Researcher: One tyrosine on a helix of the target, a PadR family transcriptional regulator from Actinomycetes, has several side chains of our starting binder gathered around it. Here are the two chains.
Target: MRPDSRPALREPSYFVLAALLGGKLHGYAVIKRVAELSDGRVKLAAGSLYSVLDRLLGEGLVAAAGEEIVNGRARRYYRLTDEGRSVLAEEADRLARAARVVTDRLPRLGLLPGSPGHPSNVRIKPA
Starting binder: MKKEKLKKLIEFLERVLEGLKKKDLSPFKKEDVEEFYKIQYKVFGKGNNPGQNAYQFLQDLLEISEGIDPSDYEYSKRARDYFKKKLKE

Backbone model:
Amino acid sequence: MRPDSRPALREPSYFVLAALLGGKLHGYAVIKRVAELSDGRVKLAAGSLYSVLDRLLGEGLVAAAGEEIVNGRARRYYRLTDEGRSVLAEEADRLARAARVVTDRLPRLGLLPGSPGHPSNVRIKPA
Amino acid sequence: MKKEKLKKLIEFLERVLEGLKKKDLSPFKKEDVEEFYKIQYKVFGKGNNPGQNAYQFLQDLLEISEGIDPSDYEYSKRARDYFKKKLKE
């Protein structure tokens, strides 16, 4: 399948889908996993989480995966659908290709942040 | 009647919106959210639906939120507006 015309996933949507790769999760667990996977860059408030989930459910990328009573409360679980897995995999591949455009070039140009040679990034690399 | 139940859901969310505007959700207890669950279940039933989605949001808003975010107000308003639209149907 070649869905190259599909809009790119927004960053919160990407990490919500990624959080569900390991299996179904309830809302709070998604928030925690998203923060973990993004190294703290994506911290979802409840409103943001449920806005993203509503959209992903409507797009068929996520589905409800049952309910259980935990401490007297009905807890809904969410899972990836087959389409969700496919969309996530394609977006991950797209991002990896985009990153290589830059990372393959930075060592030669001395532009890679934090490189040991940063103060001497003007040196000519050996042929 | 489902219309009366919808009005109760709307009234609850209006109280939540006022609390969010004041940045104070302390008046809301677990039992209030569980009453919301019971009412929305009678209106929307089992499954993936806006009543259940609102309930799940309210649980997480009150249980795990460390602070109030603008998205919490926006989501609450959207849920209330949906219920108002449903009431007119």
């Amino acid at each position: 399948m070649r869905p190259d015309s599909r809009p790119a996933l927004r960053e919160p949507s990407y990490f919500v889908l990624a959080a569900l790769l390991g299996g179904k999760l309830h809302g709070y667990a998604v928030i925690k996993r998203v923060a973990e996977l993004s190294d703290g860059r994506v911290k979802l408030a409840a409103g943001s989480l449920y806005s993203v989930l509503d959209r992903l459910l409507g797009e068929g990328l996520v589905a409800a995966a049952g309910e259980e009573i935990v401490n007297g409360r009905a807890r809904r679980y969410y899972r990836l659908t087959d389409e969700g897995r496919s969309v996530l995999a394609e977006e991950a591949d797209r991002l990896a290709r985009a990153a290589r455009v830059v990372t393959d070039r930075l060592p030669r140009l001395g532009l890679l942040p934090g490189s040991p040679g940063h103060p001497s990034n003007v040196r000519i690399k050996p042929a | 009647m489902k219309k009366e139940k919808l009005k109760k859901l709307i009234e609850f969310l209006e109280r939540v919106l006022e609390g969010l505007k004041k940045k104070d959700l302390s008046p809301f207890k677990k039992e209030d959210v569980e009453e919301f669950y019971k009412i929305q279940y009678k209106v929307f039933g089992k499954g993936n639906n806006p009543g259940q989605n609102a309930y799940q949001f309210l649980q997480d808003l009150l249980e795990i939120s460390e602070g109030i975010d603008p998205s919490d107000y926006e989501y609450s308003k959207r849920a209330r507006d949906y219920f108002k639209k449903k009431l007119k149907e």
That tyrosine is Y50. What surrounds it?

Modeller: The binder's helix 3 runs past it, with Q56, F57 and D60 all touching Y50. Beyond it lie the target's strand residues A74 and R76, which Y55 and Q56 reach, and R73, which pairs with E63. On the other side, Y75 on the binder's helix 4 also meets Y50 and bonds to the target's D54. All of this, contacts and outcomes alike, comes from predicted structures scored at the interface, not from measurements. Each mutant starts from the best design so far and replaces it only if predicted to be better.

Researcher: Take K30→W + Y37→V on helix 2, plus Y55→K on helix 3. Claim: this mutant and the best design so far bind the target about equally. True or false?

Modeller: False; the mutant is predicted to bind worse. Y55 lies on the target's A74 and hydrogen-bonds to its backbone. K55 still touches A74 and forms a salt bridge with E67, but that backbone bond is gone, which may be the main cost. V37 also loses most of Y37's contact with A74, while W30 gains packing on R73.

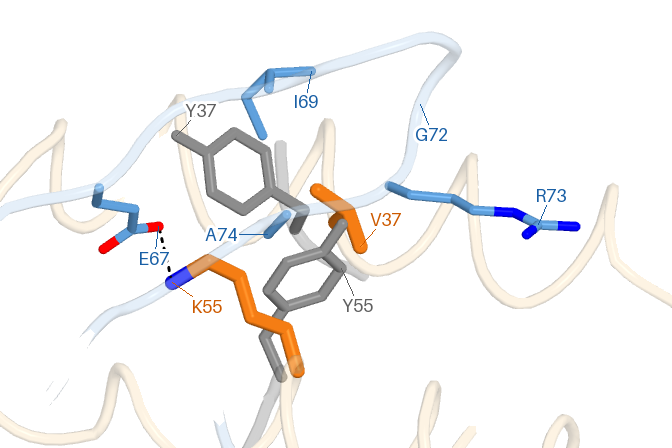
Y55→K and Y37→V near the target's E67, R73 and A74, with the old side chains in gray, the new ones in orange and the target's residues in blue. The close-ups each come from a single predicted structure, whose polar contacts are dashed; the discussion ignores those that don't recur across predictions.

Researcher: Next, R15→K on helix 1 with Q56→D + D60→T on helix 3. Is this mutant likely to gain or lose affinity?

Modeller: Likely neither; predicted affinity about holds, so the best design so far stays. Residue 15 has no steady contact with the target either way. Q56 touches Y50 and R76 and bonds to the backbone of A74 and R76; D56 gives up those backbone bonds for a salt bridge with R76 and a hydrogen bond to Y78. T60 keeps D60's bond to Y50 and adds contact with Y28 and A46. The gains and losses plausibly cancel.

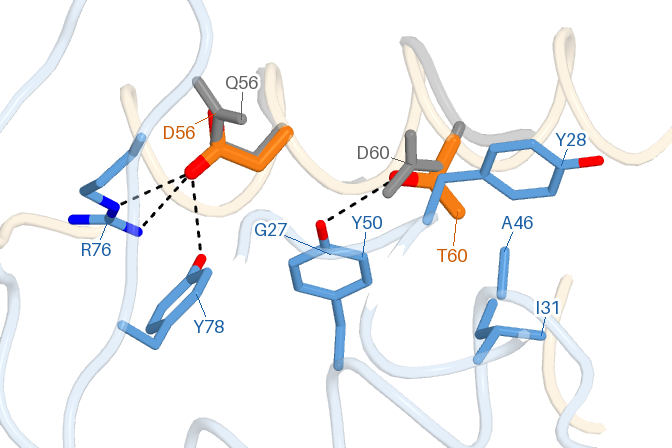
Q56→D and D60→T beside the target's Y28, A46, Y50, R76 and Y78.

Researcher: Does K30→S + Q56→W + D60→M leave the binder binding better or worse than the best design so far?

Modeller: Much worse, by prediction. The new side chains do find partners: S30 bonds to R73, W56 spreads over Y50, E67, A74 and R76, and M60 reaches G27, Y28, A46 and Y50. But Q56's backbone bonds and D60's bond to Y50 disappear, and neighbouring Y37 and Y55 lose their hold on A74. Perhaps the large tryptophan crowds them out. More contact at one position doesn't guarantee a better interface.

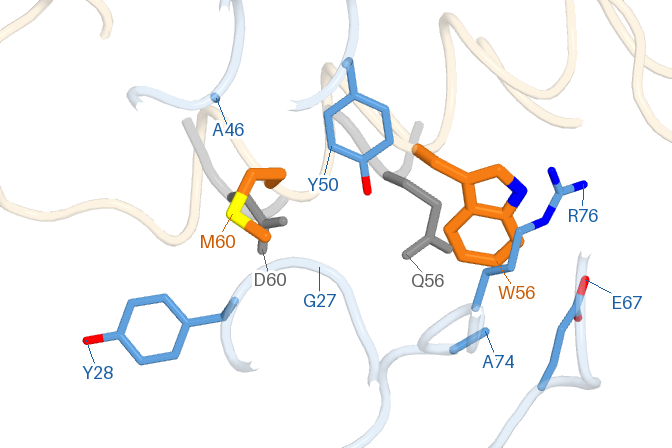
Q56→W and D60→M among the target's Y28, A46, Y50, A74 and R76.

Researcher: Does Q52→E + Q56→Y on helix 3, with Y75→L on helix 4, make the binder stickier?

Modeller: No, far less sticky in the model. Q52 hydrogen-bonds to the target's E67; E52 sets a like charge near it, though it also gains a salt bridge with R76. Y56 packs on Y50, A74 and R76. L75 keeps only G47, losing Y75's contacts with Y50, S51 and D54. A likely contributor is that leucine's side chain cannot hydrogen-bond to D54 as tyrosine does, but the three swaps can't be separated.

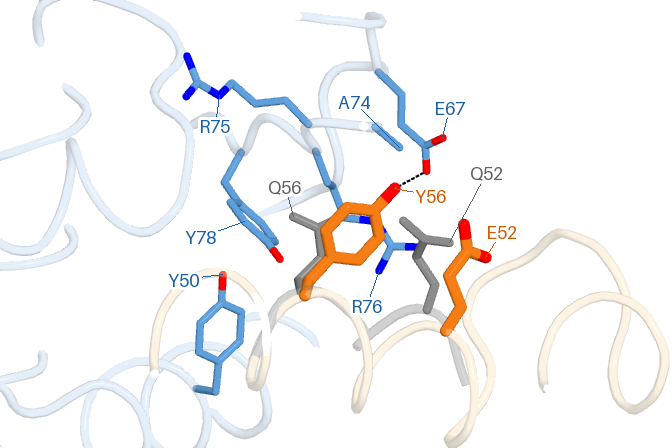
Q56→Y and Q52→E near the target's Y50, E67, A74 and R76.

Researcher: Now F57→Y + D60→W on helix 3 and I64→M in the loop after it. True or false: this mutant binds about as well as the best design so far?

Modeller: False; it is predicted to bind far worse. Before the swaps, F57 fills a spot against A46, G47 and Y50, D60 bonds to Y50, and I64 rests on Y28. The mutant's pose is too uncertain for its new contacts to be read. One possibility is that tryptophan is simply too big for the place aspartate occupies.

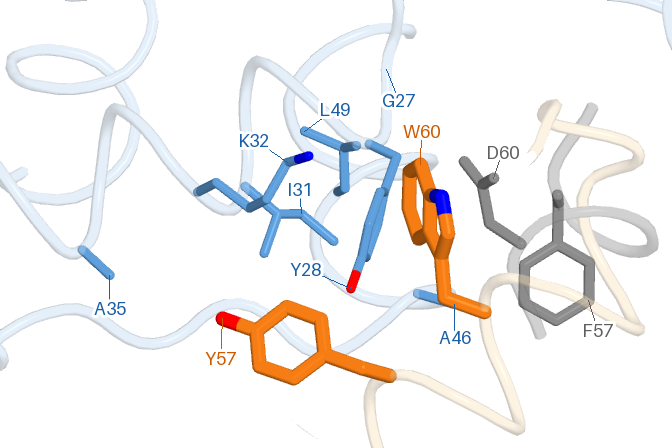
D60→W and F57→Y near the target's G27, Y28, I31 and A46.

Researcher: Consider N48→E in the loop before helix 3, with Q56→Y + E63→D on the helix. Gain or loss of affinity?

Modeller: Likely a large loss. In the best design so far, N48 touches L57, Q56 holds Y50 and R76, and E63 forms a salt bridge with R73. Aspartate keeps E63's charge on a shorter side chain, so that swap looks mild on paper. The model doesn't settle on a dependable placement for this mutant, so the contacts can't show which swap does the damage.

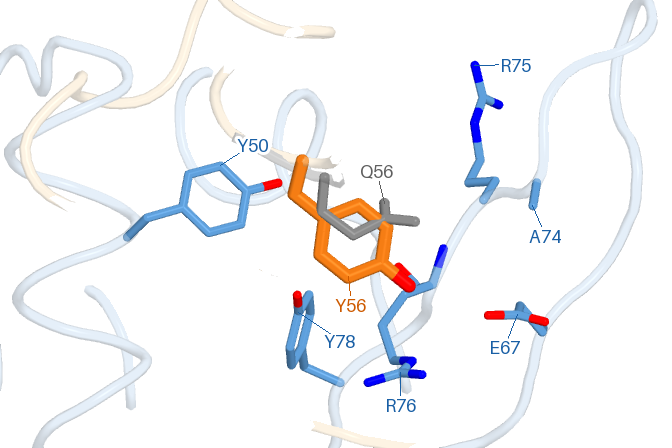
Q56→Y laid onto the earlier design's pose, near the target's Y50, E67, A74 and R76.

Researcher: And G47→T in the loop, D60→N on helix 3 and D72→F on helix 4: better or worse?

Modeller: Far worse, as predicted. G47's own backbone bonds to R76, D60 bonds to Y50, and D72's side chain bonds to the backbone of the target's G47. Phenylalanine has no polar group with which to replace that last bond, which may matter here. The binding pose isn't reliable, though, so the new contacts remain unknown.

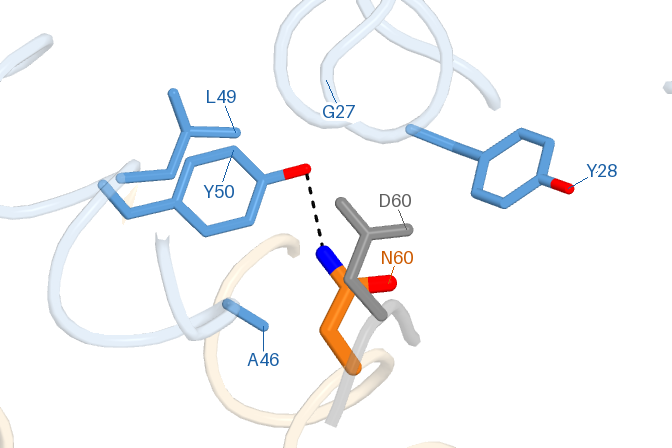
D60→N near the target's Y28, A46 and Y50.

Researcher: Does E63→H + D69→S + Y75→D make the binder stickier?

Modeller: No, much less sticky, according to the prediction. E63 pairs with R73, D69 touches A45 from its loop, and Y75 lies against G47, Y50, S51 and D54. D75 removes the aromatic ring and brings a negative charge towards D54, also negative, so repulsion is a reasonable suspect. It stays a suspect, because the modelled position of the mutant can't be trusted.

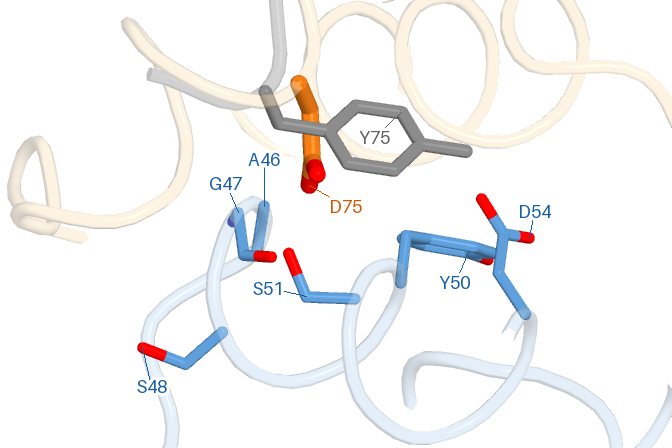
Y75→D laid onto the earlier design's pose, near the target's G47, Y50, S51 and D54.

Researcher: Try K30→A on helix 2 and Y55→W + L61→G on helix 3. Claim: binding is about equal to that of the best design so far. True or false?

Modeller: False; the mutant is predicted to bind far worse. W55 keeps an aromatic ring on A74 and extends to R76, but loses the bond to A74's backbone, just as K55 does. That shared loss may be part of the reason. Q56 also lets go of R76. Positions 30 and 61 have only marginal contact before and after.

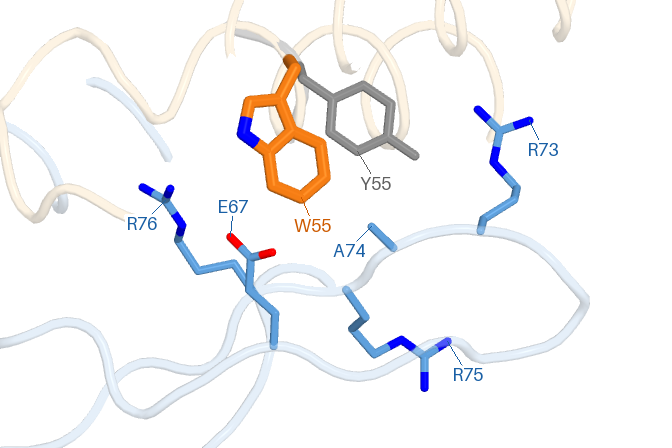
Y55→W near the target's E67, R73, A74 and R76.

Researcher: Q52→A + N53→M on helix 3, with R78→K on helix 4. Likely to gain or lose affinity?

Modeller: Likely to gain affinity, so all three swaps carry forward. A52 gives up Q52's bond to E67 and most of its contact with R76. M53 trades N53's bond to D54 for packing against Y50, L57 and Y78. K78 trades R78's bond to S51 for a salt bridge with D54. A plausible reason is that methionine's long, greasy side chain suits this partly aromatic patch, though no swap is tested alone.

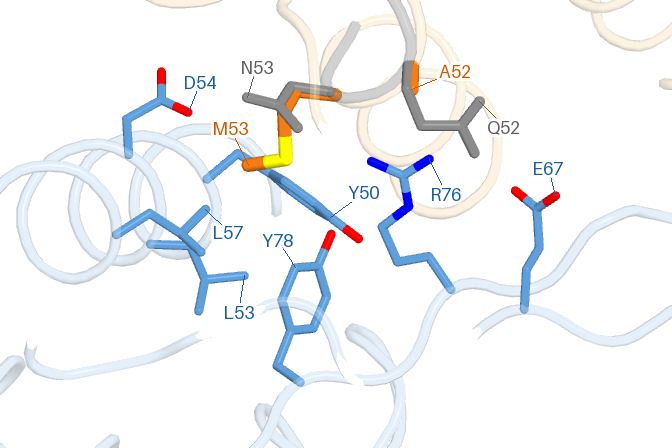
N53→M and Q52→A near the target's Y50, D54, L57, E67 and Y78.

Researcher: From that new best, M1→S at the start of the chain, N48→D in the loop and A52→Q on helix 3. Better or worse?

Modeller: Neither; predicted binding looks about equal, and the best design so far is unchanged. Residue 1 doesn't steadily touch the target. N48 now hydrogen-bonds to R76, and D48 turns that into a salt bridge. Q52 recovers its bond to E67 and its packing on R76. Yet these apparent gains bring no overall improvement, and the contacts don't say why.

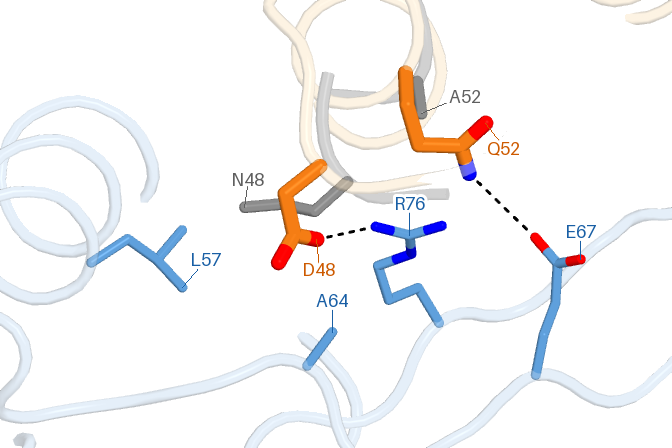
N48→D and A52→Q near the target's L57, E67 and R76.

Researcher: Does E34→R on helix 2, with L61→I on helix 3 and K78→Q on helix 4, make it stickier?

Modeller: No, less sticky by prediction. E34 packs on R73, whereas R34 holds nothing steadily; K78's salt bridge with D54 vanishes with Q78. I61 has less contact with A46 than L61, and M53 slips off Y50. Charge offers a likely explanation: R34 faces an arginine, and neutral glutamine cannot pair with D54 as lysine does.

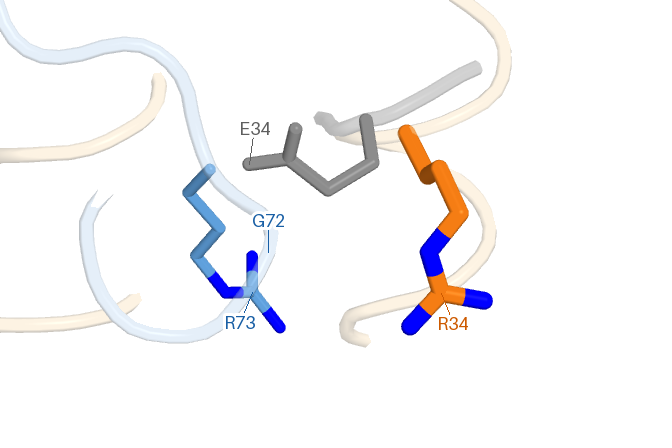
E34→R near the target's G72 and R73.

Researcher: Y37→F on helix 2, F57→I on helix 3 and D72→S on helix 4. True or false: about equal binding?

Modeller: False; the model has this mutant binding far worse. Y37 and F57 pack on A74 and on A46, G47 and Y50 respectively, while D72 bonds to the backbone of G47. Isoleucine lacks the flat ring that F57 lays against Y50, a possible factor. The predicted pose is too doubtful to assign blame.

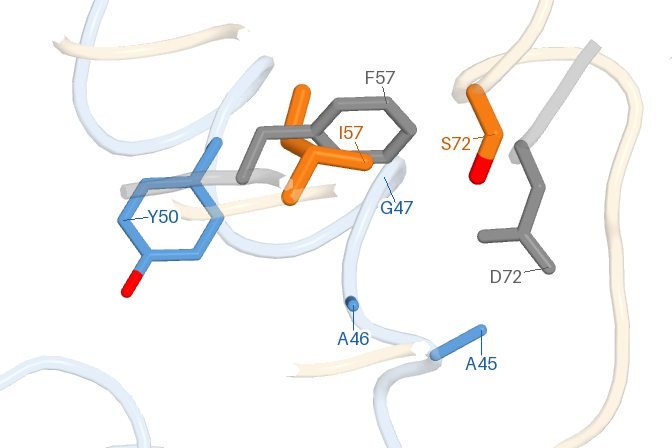
F57→I and D72→S near the target's A46, G47 and Y50.

Researcher: Q56→D + D60→T + E63→D, all on helix 3. Gain or loss?

Modeller: Likely a gain in affinity, and these three swaps carry forward too. D56 forms a salt bridge with R76 and bonds to Y78, replacing Q56's backbone bonds. T60 keeps the bond to Y50 and the contact with A46. D63 forms a salt bridge with R73, which E63 only grazes in this background. Negative charges facing two arginines probably help. The first two swaps were neutral earlier alongside R15→K, but the background has changed, so E63→D can't take sole credit.

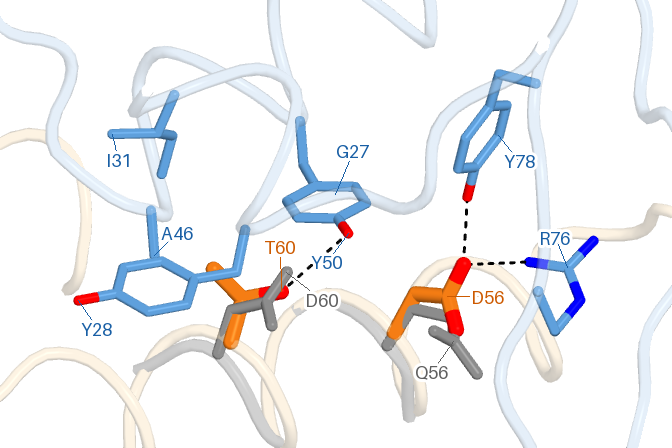
Q56→D and D60→T near the target's Y28, A46, Y50, R76 and Y78.

Researcher: With those in place, M53→F + T60→V on helix 3 and S71→H on helix 4. Better or worse?

Modeller: Far worse, by prediction. F53 still packs on Y50 and L57 but loses Y78. V60 matches threonine closely in size and touches G27, Y28, A46 and Y50, yet has no hydroxyl to bond to Y50. H71 packs on G47, S48 and S51 but loses S71's hydrogen bonds to S48. The lost polar links are a likely cause, shared among the swaps.

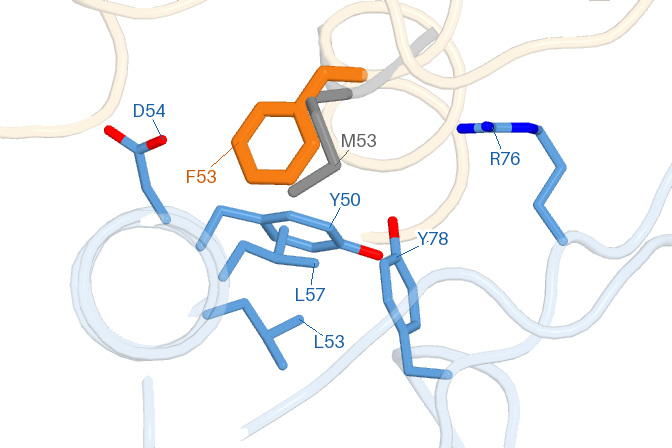
M53→F near the target's Y50, D54, L57 and Y78.

Researcher: And does M53→F + Q59→A on helix 3, with I64→L in the loop, make the binder stickier?

Modeller: No, it is predicted to be much less sticky. F53 keeps L57 and Y78 but loses Y50. L64 holds Y28 and A46 and adds I31. Q59 packs on R73 and bonds to the backbone of A74; A59 scarcely meets either. Alanine's side chain is too short and nonpolar to make that bond, which probably contributes.

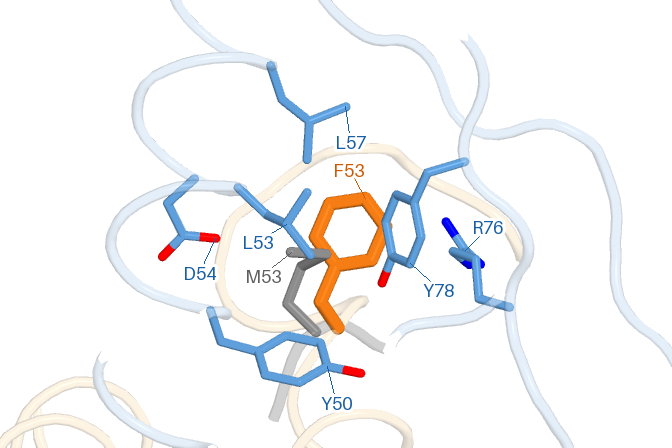
M53→F near the target's Y50, L57, R76 and Y78.

Researcher: Which design is the overall best?

Modeller: The one carrying Q52→A + N53→M + R78→K and Q56→D + D60→T + E63→D. It is predicted to bind better than the start.
Final binder: MKKEKLKKLIEFLERVLEGLKKKDLSPFKKEDVEEFYKIQYKVFGKGNNPGAMAYDFLQTLLDISEGIDPSDYEYSKKARDYFKKKLKE

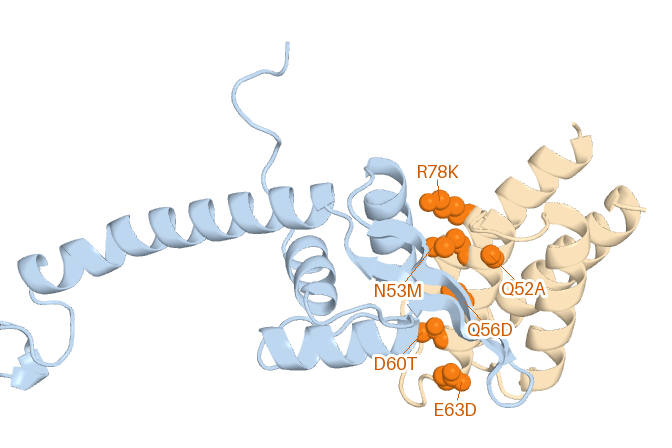
The whole final complex, with the target in pale blue, the binder in pale orange and the side chains that differ from the start as orange spheres.

Researcher: So what does this target want from a binder?

Modeller: The predictions favor a helix along Y50 that mixes greasy and polar side chains. At 53, methionine covers Y50, L57 and Y78; phenylalanine appears only in losing mutants. At 57, phenylalanine is best kept. At 60, a small side chain that can bond to Y50 is favored: threonine does well, while tryptophan, methionine and valine all sit in poor mutants.

The arginines call for negative charge: aspartate at 56 for R76 and at 63 for R73. Bulky aromatics at 56 fare badly each time. Facing D54, lysine at 78 and tyrosine at 75 look right. Y55 and Q59 are worth keeping for their bonds to A74's backbone, as are S71 and D72 for theirs to S48 and G47. Position 52 is tolerant, with alanine and glutamine about equal, but glutamate there sits close to E67.

What to avoid is oversized side chains beside Y50, like charges facing R73 or D54, and trading a backbone bond for extra surface contact. Since the swaps always come in groups, each of these is a leaning rather than a proven rule, and whether any of these designs really binds is unknown.